# Side-chain changes in an antibody Fv modelled against an ester cyclase

A helical lysine stood out at the binding site on the target, an ester cyclase from Halobacteria, because both antibody chains made hydrogen bonds to it. All structures and binding effects described here were computed, not measured.

Target sequence: MLTDSETQIVDRYVEEILSDDNFAVADEILAPDFVIHGLQTLRGRESFIEVQSTVLRKAFPDLTFDVEDMFGDGNKVGVRATIRGTHQGEYLGIAATGRQVEVETTMILRVSDGQIEEVWPVMDSLTWFQQLGAVPTMDWQEEE

Starting Fv: VH: QVQLQESGPGLVKPSQTLSLTCSFSGFSFTFIPIVIGWIRQPSGKGLEWLAYISVFGITTYNPSLKSRLTISKDTSKNQVSLKITSVTAADTAVYFCARALSATAQYWGQGTLVTVSS VL: DIQMTQSTSSLSASVGDRVTITCRASQRISKFVAWYQQKPGKAVKLLIYYGNLLRSGVPSRFSGSGSGTDYTLTISSLQQEDFATYFCQQTLSEPYTFGQGTKLEIK

HC and LC mark the antibody's heavy and light chains, each numbered sequentially, and residues without either label belong to the target. At the start, the first HC loop lay against L39, Q40, L42, V51 and L92. The third HC loop and the LC met the helical stretch from E50 to K58.

## Round 1: HC 31, 102 and 106 with LC 32

The changes were F to S at HC position 31, S to W at HC 102, Q to H at HC 106 and F to E at LC 32, and their predicted consequence for complex formation was a large loss. HC F31 had rested on Q40, L42 and V51, and LC F32 on K58. HC S102 had hydrogen-bonded to T54 and K58, and HC Q106 to E50. The variant could not be placed reliably, and no single change could be blamed.

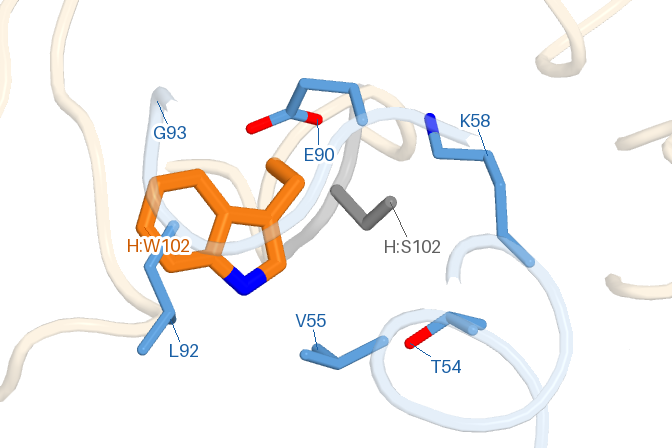
S to W at HC 102 is overlaid on the earlier pose near T54, V55 and K58, with the old side chain gray, the new one orange and target residues blue. The close-ups each come from a single predicted structure, whose polar contacts are dashed; the text counts only contacts that most of the models share.

## Round 2: LC 56

According to the model, S to K at LC position 56 likely had no effect on binding. The serine had only grazed E46, and the lysine formed no lasting contact, despite its complementary charge. The starting design was kept.

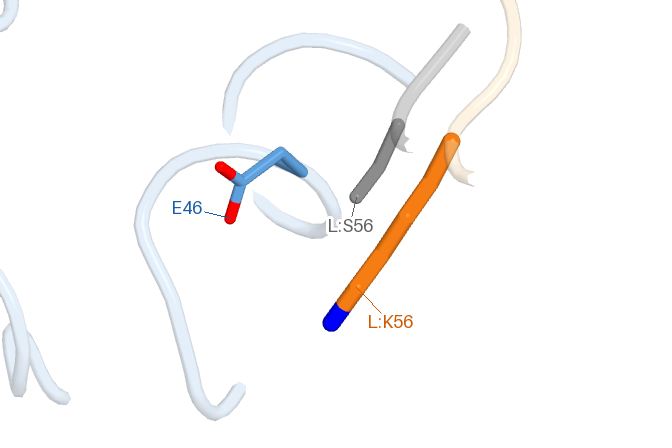
S to K at LC 56 is shown beside E46.

## Round 3: HC 102 and 103 with LC 32 and 50

The variant with S to T at HC position 102, A to R at HC 103, F to Q at LC 32 and Y to T at LC 50 was predicted to bind much worse. The original residues had all met the helix, with HC S102 at T54, V55 and K58, HC A103 and LC F32 at K58, and LC Y50 at S53. No dependable arrangement emerged, and the effect of the conservative threonine could not be separated from the rest.

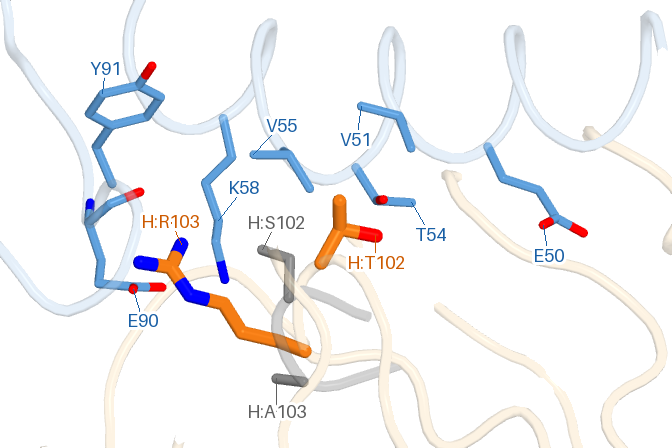
S to T at HC 102 and A to R at HC 103 are overlaid on the earlier pose near T54, V55 and K58.

## Round 4: LC 50

Modelled binding after Y to L at LC position 50 was sharply reduced. The tyrosine had lain against S53, whereas the leucine variant had no well-defined position on the target. A flat ring may have fitted this helical surface in a way that a branched aliphatic group could not.

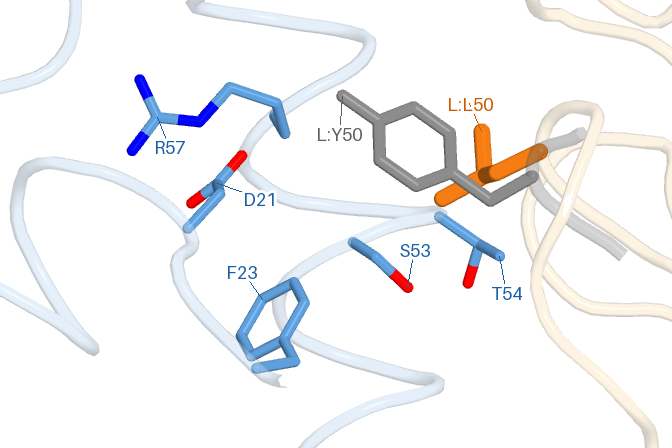
Y to L at LC 50 is shown with D21, F23, S53, T54 and R57.

## Round 5: HC 32

The computed outcome for I to Q at HC position 32, compared with the best design so far, was a large loss. Isoleucine had contacted L39, Q40 and L92 while its backbone hydrogen-bonded to Q40. Glutamine retained only the packing against Q40. HC T30 also lost its backbone bond to Q40, and HC F31 lost contact with Q40 and L42. This suggested that a nonpolar side chain against the target's leucines helped seat the whole loop.

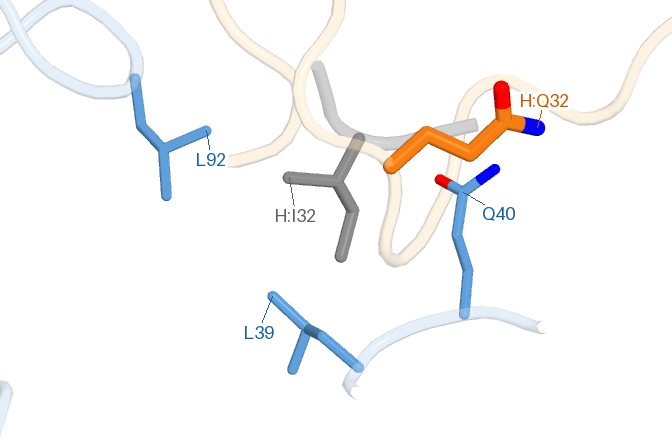
I to Q at HC 32 is shown with L39, Q40 and L92.

## Round 6: HC 102

For S to M at HC position 102, the predicted consequence was a large loss in complex formation. Serine had fitted against T54 and V55, hydrogen-bonding to the T54 backbone and, through both side chain and backbone, to K58. The methionine variant gave no trustworthy complex. Its greater length and lack of a hydroxyl were both plausible causes.

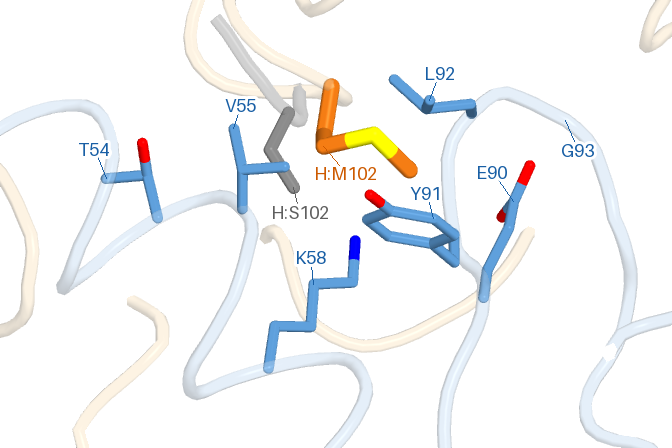
S to M at HC 102 is shown near T54, V55, K58 and E90.

## Round 7: HC 31, 58 and 102 with LC 56

The model indicated that F to S at HC position 31, I to Y at HC 58, S to D at HC 102 and S to G at LC 56 together likely weakened binding greatly. The changes removed the HC F31 ring from L42 and V51 and the HC S102 hydroxyl from the helix, and altered residues beside G93 and E46. The new contacts could not be established. Aspartate might in principle have paired with K58, but any such attraction did not save this combination.

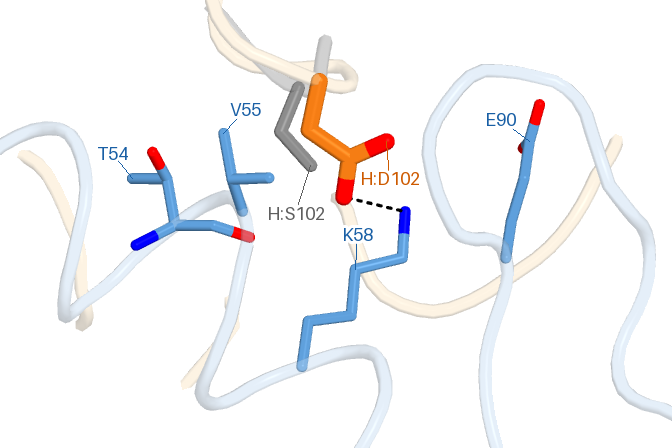
S to D at HC 102 is shown with T54, V55, K58 and E90.

## Round 8: HC 30, 58 and 101 with LC 53

The variant carrying T to S at HC position 30, I to H at HC 58, L to V at HC 101 and L to M at LC 53 was expected to bind far worse. HC S30 preserved the backbone bond to Q40, and the HC 58 contact moved from G93 to I94. LC 53 stayed peripheral, near I49. HC L101 had pressed against E50, V51 and V55, but valine only brushed T54 and V55. That lost packing was a plausible cause, although this round did not isolate it.

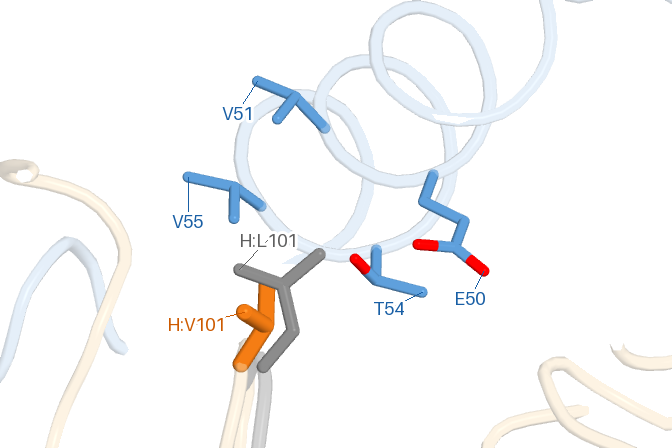
L to V at HC 101 is shown with E50, V51, T54 and V55.

## Round 9: HC 102

Predicted binding after S to R at HC position 102 fell steeply. The serine's bonds to T54 and K58 gave way to an undefined interface. Arginine can donate hydrogen bonds, but it was probably too large here, and it brought a positive charge toward K58.

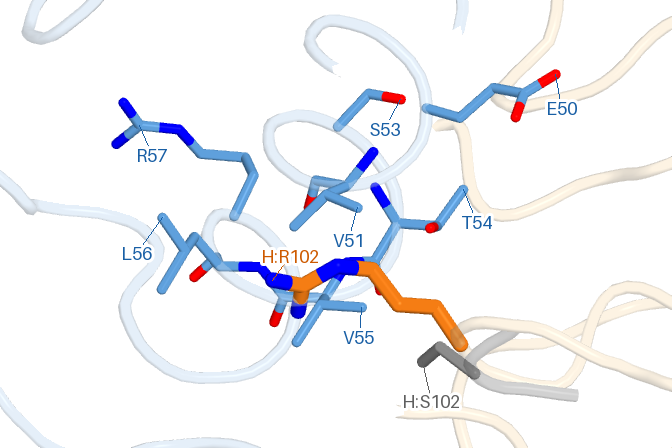
S to R at HC 102 is overlaid on the earlier pose near E50, V51, T54, V55 and R57.

## Round 10: LC 91

Relative to the best design so far, the modelled outcome for T to I at LC position 91 was neutral. Both residues hydrogen-bonded to K58 through their backbone, which probably explained why the side chain mattered little. The change was not carried forward.

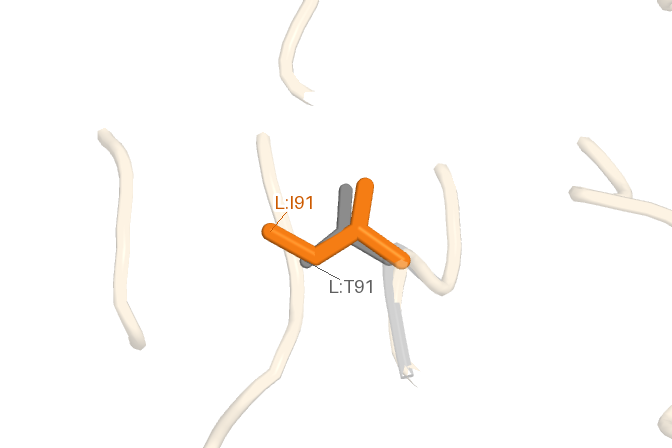
T to I at LC 91 is shown, with no target residue near enough to be drawn.

## Round 11: HC 102

The computed consequence of S to L at HC position 102 was a large loss in complex formation. Leucine could not reproduce the serine's side-chain hydrogen bonding, and the variant found no convincing placement. Although V55 offered a nonpolar neighbour, the position appeared to need something small and polar.

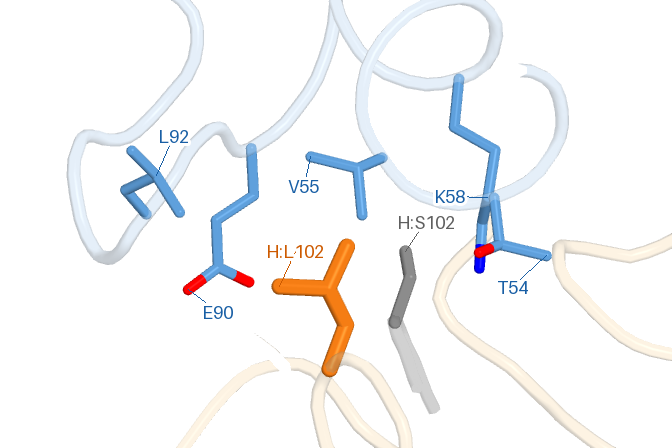
S to L at HC 102 is shown with T54, V55, K58, E90 and L92.

## Round 12: HC 103

By the model's account, A to W at HC position 103 likely diminished binding severely. Alanine had made only glancing contact with K58, and with tryptophan the geometry of the complex became uncertain. So slight a contact did not explain the loss, but the bulky ring may have crowded the interface or distorted the loop carrying HC S102.

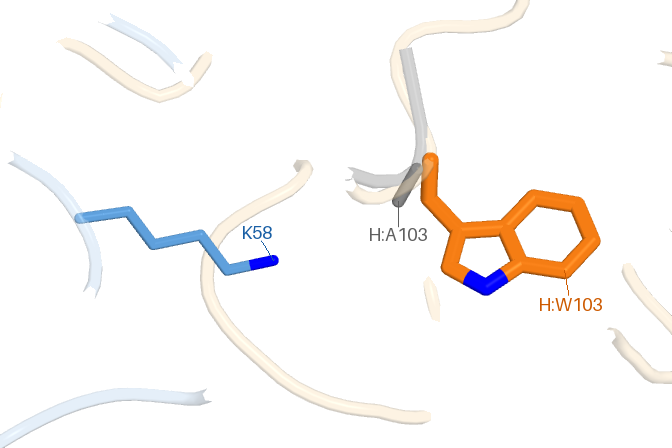
A to W at HC 103 is shown beside K58.

## Round 13: HC 101

The variant with only L to V at HC position 101 was predicted to bind much worse. Firm packing against E50, V51 and V55 dwindled to marginal contact with E50, T54 and V55. Valine is also nonpolar, but it is shorter and apparently lacked the reach. This change alone could have accounted for the loss in round 8.

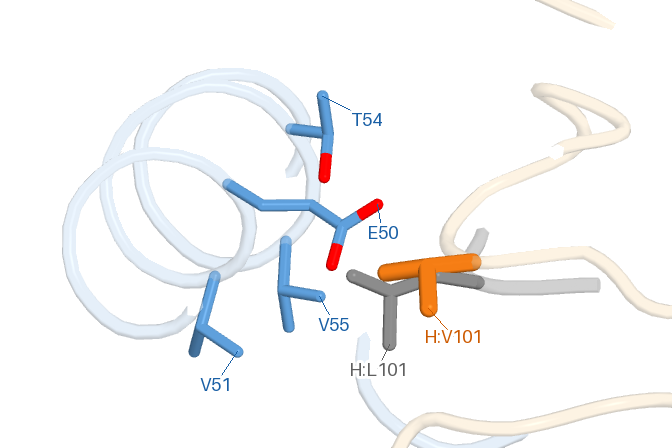
L to V at HC 101 is shown against E50, V51, T54 and V55.

## Round 14: HC 33

Modelled binding after P to Y at HC position 33 was greatly improved, and the variant became the best design so far. Proline had skimmed Q40, V55 and L92, whereas tyrosine settled against L42, V51, V55 and L92. Its ring apparently filled a nonpolar patch between the helix and neighbouring segments.

Elsewhere, LC K31 gained a salt bridge with D21, LC Y50 gained packing against D21, and LC F32 reached R57. HC F31 lost its packing against Q40, as did HC S102 against T54, suggesting a small adjustment across the interface.

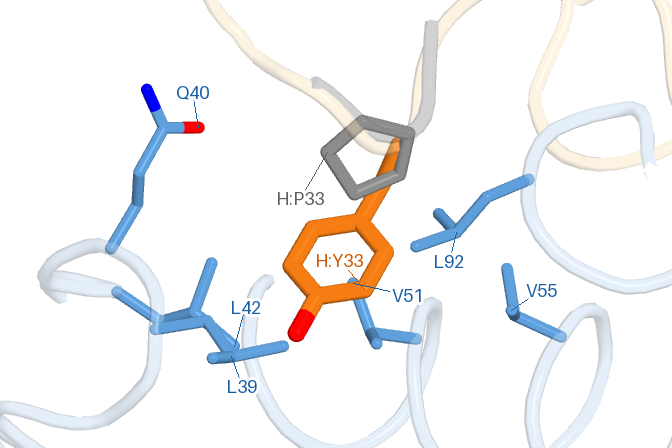
P to Y at HC 33 is shown with L39, Q40, L42, V51, V55 and L92.

## Round 15: HC 31 and 54 with LC 32 and 91

The predicted outcome for F to N at HC position 31, S to N at HC 54, F to H at LC 32 and T to V at LC 91, set against the round 14 design, was a gain. All four changes were carried forward.

HC 31 exchanged contact with L42 for contact with Q40. HC N54 hydrogen-bonded to the L92 backbone, where serine had made no stable contact. LC H32 preserved the packing against R57 and K58, and LC V91 the backbone bond to K58. HC Y33 also gained contact with Q40, while HC T30 lost its backbone bond there. The new bond to L92 may have helped, but no change was tested alone.

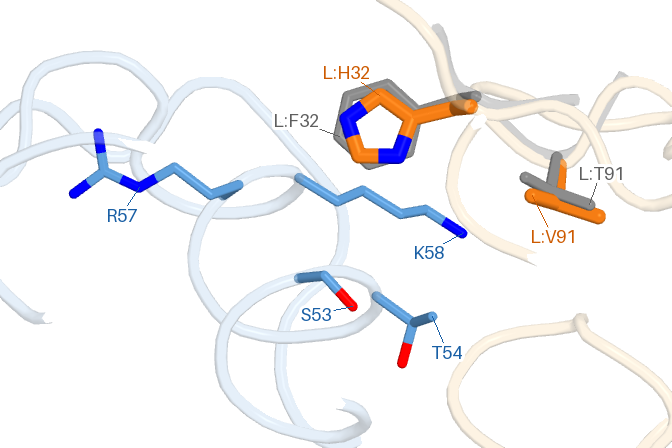
F to H at LC 32 and T to V at LC 91 are shown with S53, T54, R57 and K58.

## Round 16: HC 30

T to F at HC position 30 made no appreciable difference to predicted complex formation. Both residues merely brushed Q40, so the ring apparently found no useful surface. The round 15 design was retained.

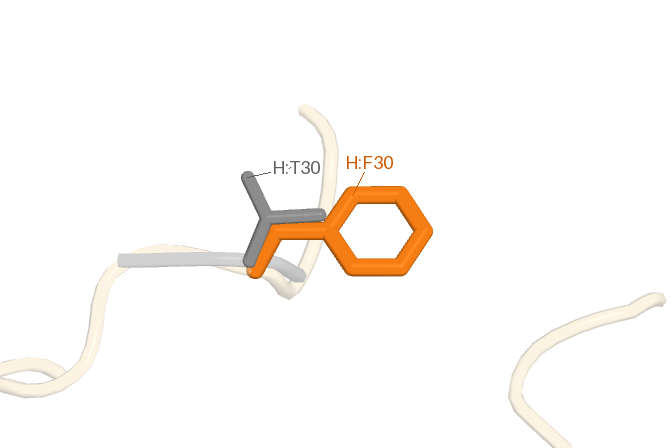
T to F at HC 30 is shown, with no target residue close enough to appear.

## Round 17: HC 33

The model suggested that Y to F at HC position 33 likely left binding unchanged. Phenylalanine met Q40, L42, V51, V55 and L92 just as tyrosine had, implying that the ring mattered more than the hydroxyl. Tyrosine was kept.

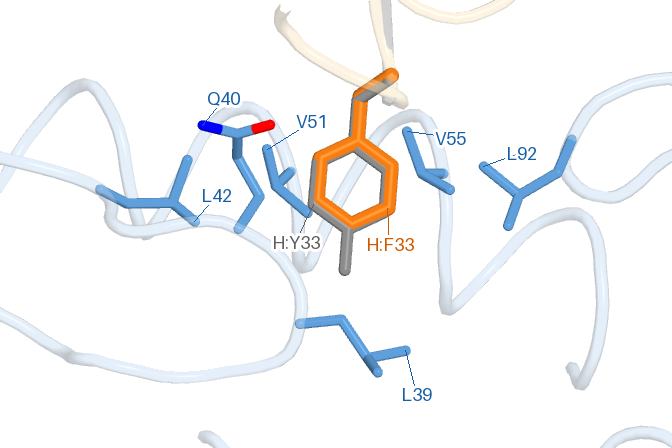
Y to F at HC 33 is shown with L39, Q40, L42, V51, V55 and L92.

## Final design

The round 15 design was the best overall and was predicted to bind far better than the start. It carried HC N31, HC Y33, HC N54, LC H32 and LC V91. In its confidently modelled interface, LC Y50 hydrogen-bonded to D21 and lay against D21, F23, S53 and R57. LC L53 rested on F23, and LC S56 hydrogen-bonded to E46.

Final Fv: VH: QVQLQESGPGLVKPSQTLSLTCSFSGFSFTNIYIVIGWIRQPSGKGLEWLAYINVFGITTYNPSLKSRLTISKDTSKNQVSLKITSVTAADTAVYFCARALSATAQYWGQGTLVTVSS VL: DIQMTQSTSSLSASVGDRVTITCRASQRISKHVAWYQQKPGKAVKLLIYYGNLLRSGVPSRFSGSGSGTDYTLTISSLQQEDFATYFCQQVLSEPYTFGQGTKLEIK

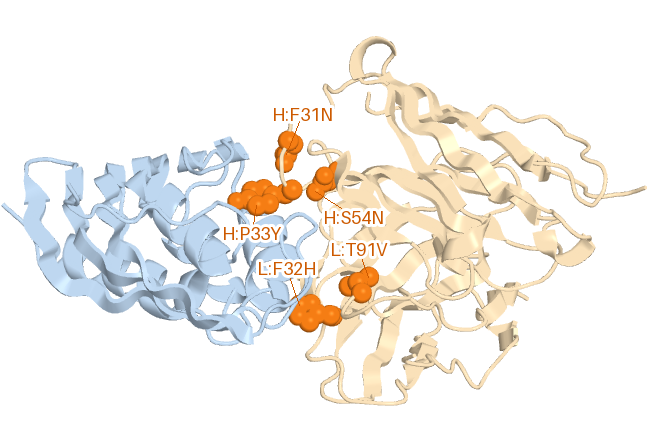
The final complex is shown with the target pale blue, the binder pale orange and the side chains that differ from the start as orange spheres.

## What the target wanted from a binder

The predictions favored nonpolar coverage of L39, L42, V51, V55 and L92. This came from an aromatic ring at HC 33, isoleucine at HC 32 and the reach of leucine at HC 101. Along the helix, they favored a small hydrogen-bonding serine at HC 102 against T54 and K58, a small neighbour at HC 103 and tyrosine at LC 50. Polar links from HC N54 to L92, HC Q106 to E50 and LC K31 to D21 accompanied this core, although their separate value was not established.

HC 30 and LC 91 tolerated the single changes tried, consistent with marginal or backbone contacts. The predictions argued against bulk at HC 102 or HC 103, a shorter side chain at HC 101, a polar replacement at HC 32 and loss of the tyrosine at LC 50.